User: A tyrosine sits on a strand of this target, Porphyromonas ribonuclease P protein component, at a site edged with lysines and arginines. What suits it? The binder is a nanobody, and both chains are numbered sequentially.

Target: MSKATFPKSQRLYLNSHKERVFSSRTGFVAYPFKVVYACGKEVDMLAPVELLVSVPKKRLKHAVDRNLVKRRTKEAYRLHKNELLAQAEKSFGLLVAFLYIGDGISSYSAIEQGVKKALRKLTEVCRSLERKEETE

Starting nanobody: QVQLQESGGGLVQPGGSLRLSCAASGSIYRLNNQGWYRQTPGNQRELVATIEDDGDTNYADSLKGRFTISRENAENTVYLQMNSLKPEDTAIYYCKYIVFTEPLGSYDYWGQGTQVTVSS

Advisor: That tyrosine is target Y31, near hydrophobic V29. All structures and binding effects here are predictions from modelled interfaces, not measurements.

User: How does I to V at binder position 98, in CDR3, change predicted affinity?

Advisor: It probably lowers it. I98 rests against target I101, and the shorter valine may fall short, though the variant cannot be placed reliably.

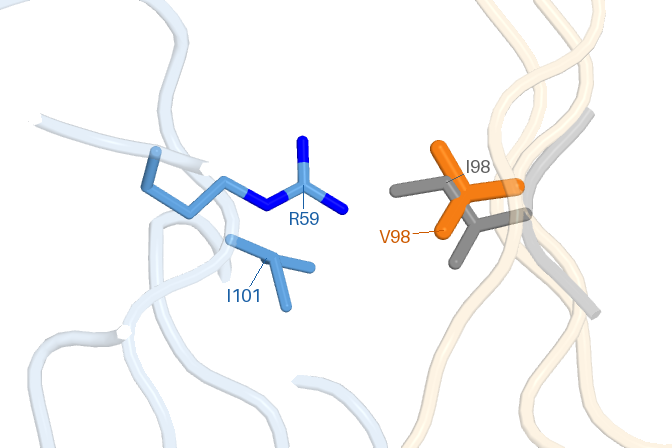
I to V at 98 near target R59 and I101, with old side chains gray, new ones orange and target residues blue. These views use one predicted model apiece and draw its polar contacts as dashes; the text counts only contacts that most of the models share.

User: What's the likely effect of E to D at 52, P to Y at 103 and S to I at 106?

Advisor: A large predicted loss. Binder E52 pairs with target K117, P103 touches target F22 and V36, and S106 hydrogen-bonds to target K58 and R59. The variant's placement is uncertain, and no single mutation can be blamed.

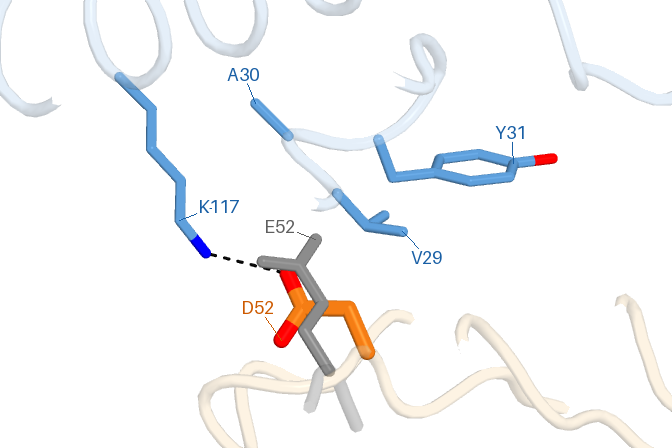
E to D at 52, with target V29, A30, Y31 and K117.

User: Would R to H at 30, in CDR1, be expected to raise or lower binding?

Advisor: Neither, most likely. Neither side chain engages the target steadily, although binder N33 loses contact with target V29.

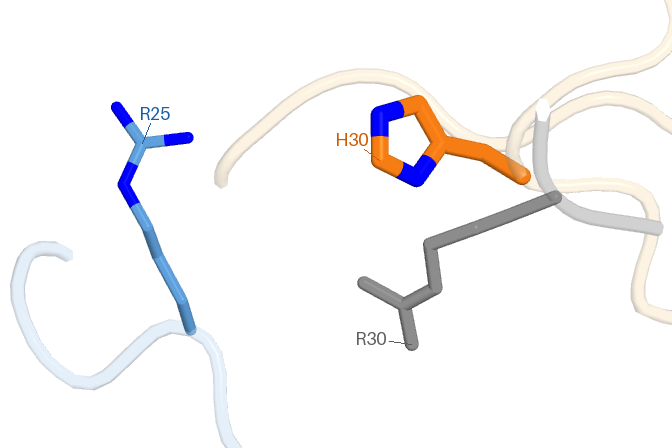
R to H at 30, with target R25.

User: Characterise N to D at 32, L to Y at 104 and S to R at 106.

Advisor: Severely impaired predicted binding. Binder N32 only grazes target V29, while L104 lies against target F22 and L99. Tyrosine might crowd that patch, and arginine might repel target K58 and R59, but no dependable arrangement emerges.

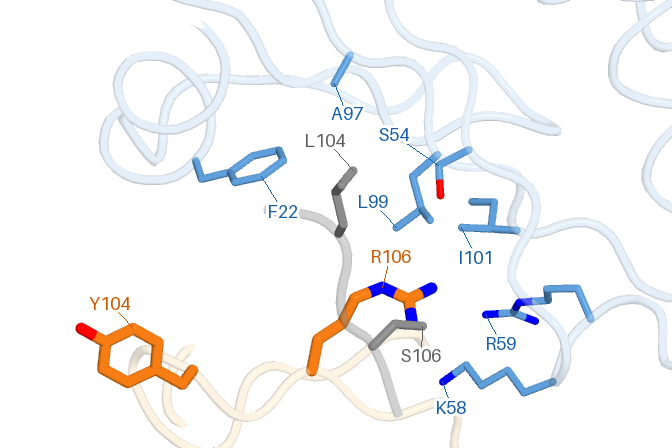
L to Y at 104 and S to R at 106, overlaid on the earlier pose, with target F22, K58, R59 and L99.

User: Does E to N at 52, in CDR2, help or harm?

Advisor: It is predicted to help greatly, and becomes the working design. Asparagine gives up the salt bridge to target K117 and trades a hydrogen bond to target Y31's backbone for one to V29's. Binder N58 also reaches Y31. A compact, neutral amide may suit this strand better.

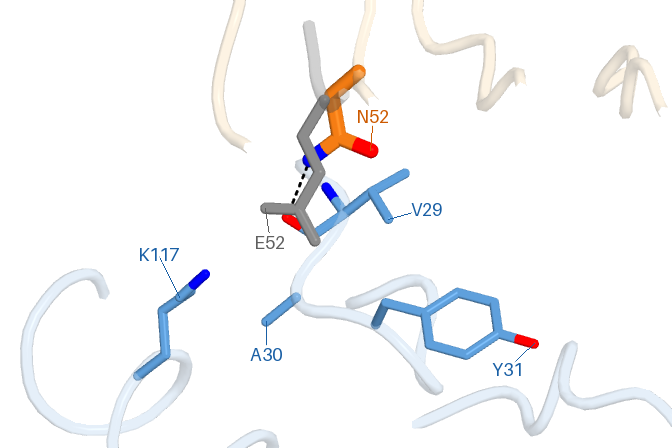
E to N at 52, with target V29, A30, Y31 and K117.

User: How does E to G at 102, in CDR3, change predicted affinity?

Advisor: It probably raises it, and is kept. The glutamate has no stable partner, whereas glycine's backbone hydrogen-bonds to target K34, perhaps because the loop bends more freely.

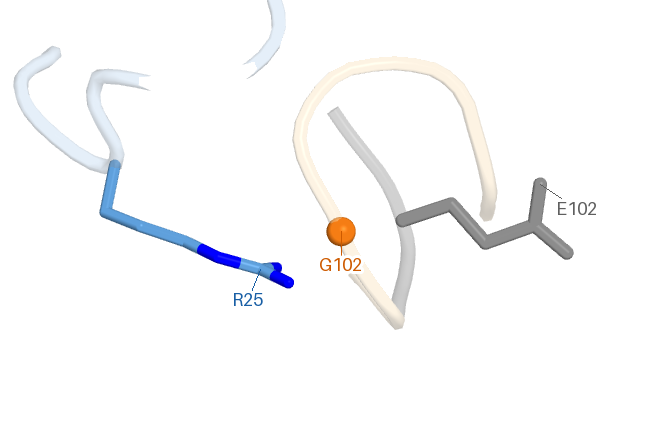
E to G at 102, with target R25.

User: What's the likely effect of D to Q at 54, F to L at 100 and G to A at 102?

Advisor: A large predicted loss. These put at risk binder D54's salt bridge to target K121, F100's contacts with target V29, K34 and I101, and G102's backbone bond. The variant has no trustworthy placement, and their shares are unknown.

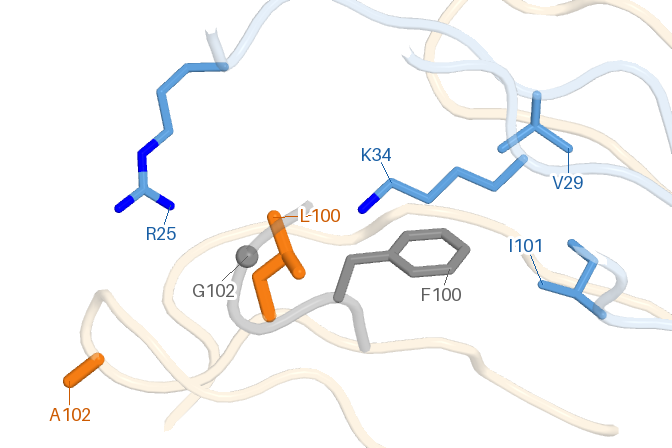
F to L at 100 and G to A at 102, overlaid on the earlier pose, with target V29, K34 and I101.

User: Would L to I at 31, in CDR1, be expected to raise or lower binding?

Advisor: Lower it sharply, most likely. Binder L31 sits against target G27. Isoleucine branches nearer the backbone and might fit differently, but the model cannot settle on a position.

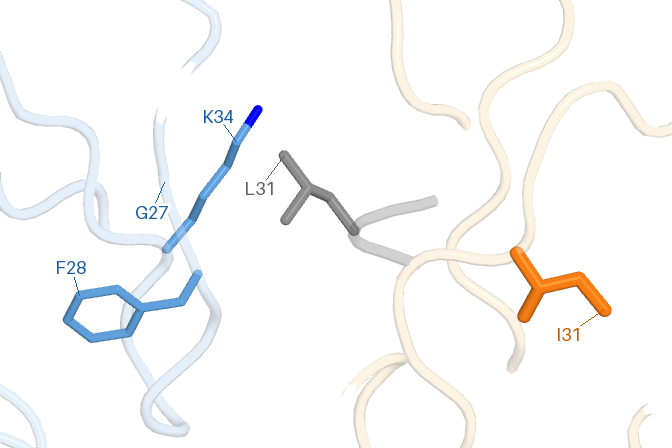
L to I at 31, overlaid on the earlier pose, with target G27, F28 and K34.

User: Characterise L to I at 31 together with V to S at 99 and G to E at 105.

Advisor: Improved predicted binding, and all three are kept. Binder I31 touches target K34 as well as G27, position 99 stays out of contact, and E105 brushes target L99. Binder G102 loses its backbone bond. Isoleucine alone fares poorly, so context seems to matter, though the contacts don't explain how.

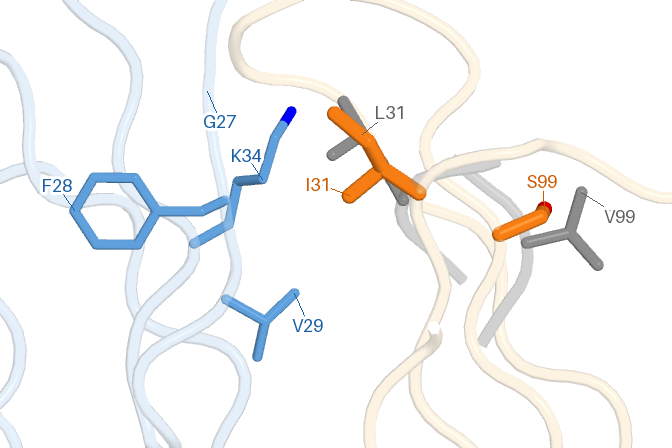
L to I at 31 and V to S at 99, with target G27, F28, V29 and K34.

User: Do I to E at 31, I to L at 98 and E to L at 105 help or harm?

Advisor: They are expected to harm. Binder E31 trades packing for a salt bridge with target K34, L98 still meets target I101, and L105 has no lasting contact. Binder P103 loses a backbone bond to K34. The new charge pair apparently cannot offset the losses.

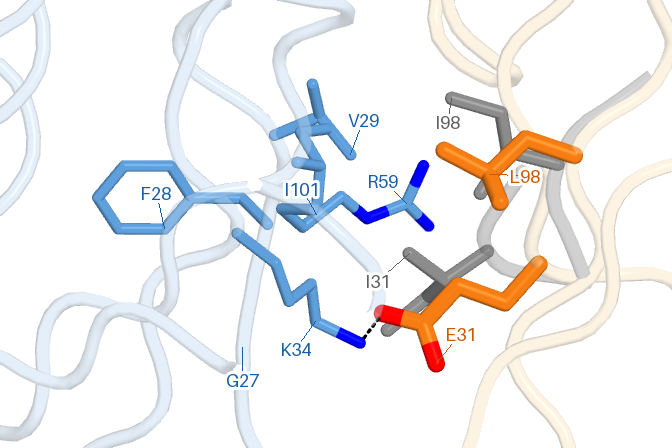
I to E at 31 and I to L at 98, with target G27, K34 and I101.

User: How do Y to G at 29, N to L at 33, D to S at 53 and T to P at 101 change predicted affinity?

Advisor: They probably raise it, and all join the working design. In CDR1, L33 settles against target V29 and Y31, which asparagine only skims. The other three make no steady contact. Hydrophobic burial is a plausible cause, but leucine's share isn't isolated.

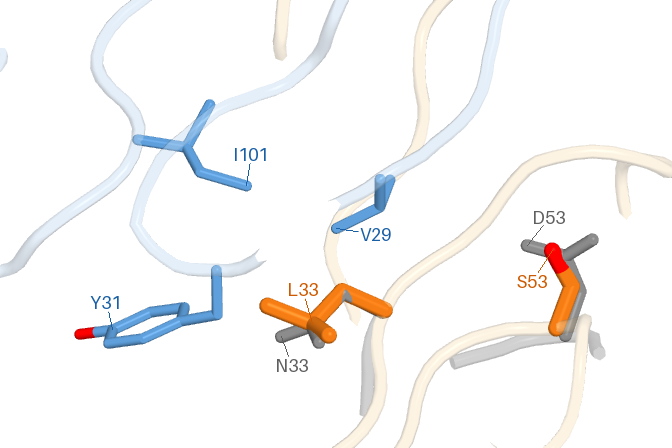
N to L at 33 and D to S at 53, with target V29, Y31 and I101.

User: What's the likely effect of N to R at 52?

Advisor: A large predicted loss. Asparagine's hydrogen bond to target V29 is at stake, and arginine brings bulk and positive charge near target K117. Either could be responsible, as the variant's placement is unresolved.

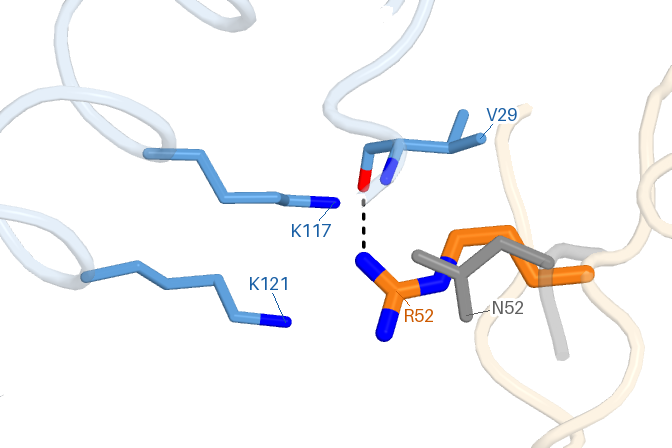
N to R at 52, with target V29, K117 and K121.

User: Would L to A at 33 be expected to raise or lower binding?

Advisor: Lower it substantially, most likely. Alanine keeps target V29 but no longer reaches Y31, and binder N58 loses that ring too. Covering the tyrosine seems to need a larger side chain.

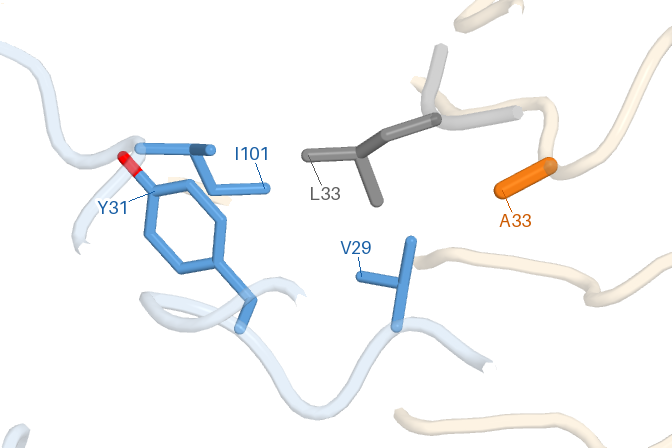
L to A at 33, with target V29, Y31 and I101.

User: Characterise P to Y at 103 on its own.

Advisor: Impaired predicted binding. Tyrosine keeps target F22 and V36, adds S23 and R25, and hydrogen-bonds to F22's backbone, but loses the backbone bond to target K34. Proline's hold on the loop's shape may matter more than extra contact.

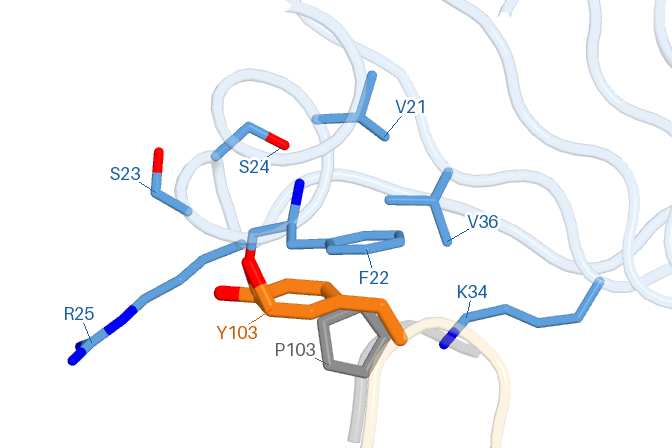
P to Y at 103, with target F22, S23, R25, K34 and V36.

User: Does D to S at 108, in CDR3, help or harm?

Advisor: It is predicted to harm considerably. Serine removes a like charge near target D103, but forfeits the salt bridge to target R59. Binder D56 also loses target K117, and I98 loses target I101, suggesting that the bridge steadies the wider interface.

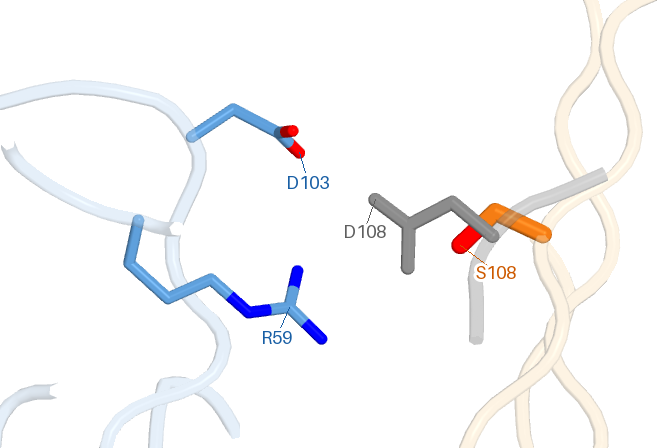
D to S at 108, with target R59 and D103.

User: Which design comes out best, and what does this target want?

Advisor: The working design, carrying G29, I31, L33, N52, S53, S99, P101, G102 and E105, is predicted to bind far better than the start, with a confidently modelled interface.

Final nanobody: QVQLQESGGGLVQPGGSLRLSCAASGSIGRINLQGWYRQTPGNQRELVATINSDGDTNYADSLKGRFTISRENAENTVYLQMNSLKPEDTAIYYCKYISFPGPLESYDYWGQGTQVTVSS

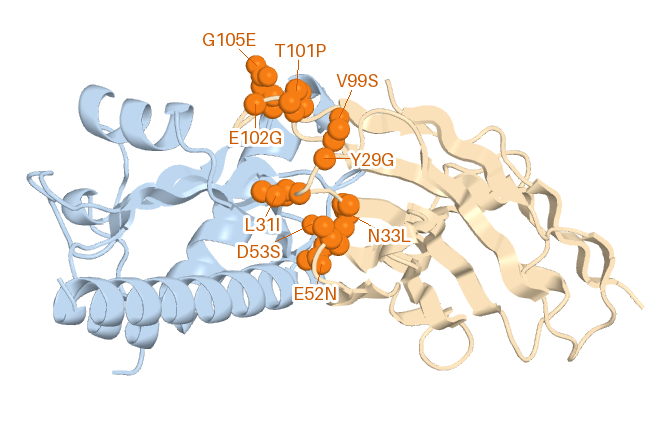
The final complex, target pale blue and binder pale orange, with changed side chains as orange spheres.

The predictions favor a hydrophobic centre: binder L33 over target V29 and Y31, I98 against target I101, and P103 beside target F22 and V36. Binder F100 and L104 extend that surface, though neither is varied alone. They also favor a compact amide at binder 52 for the strand's backbone, glycine at 102, and an acid at 108 facing target R59. Binder D54 and D56 meet target K121 and K117.

The predictions disfavor shrinking binder 33 or 98, arginine at 52, tyrosine at 103, and removing the charge at 108. Isoleucine at 31 is favored only alongside its companion mutations.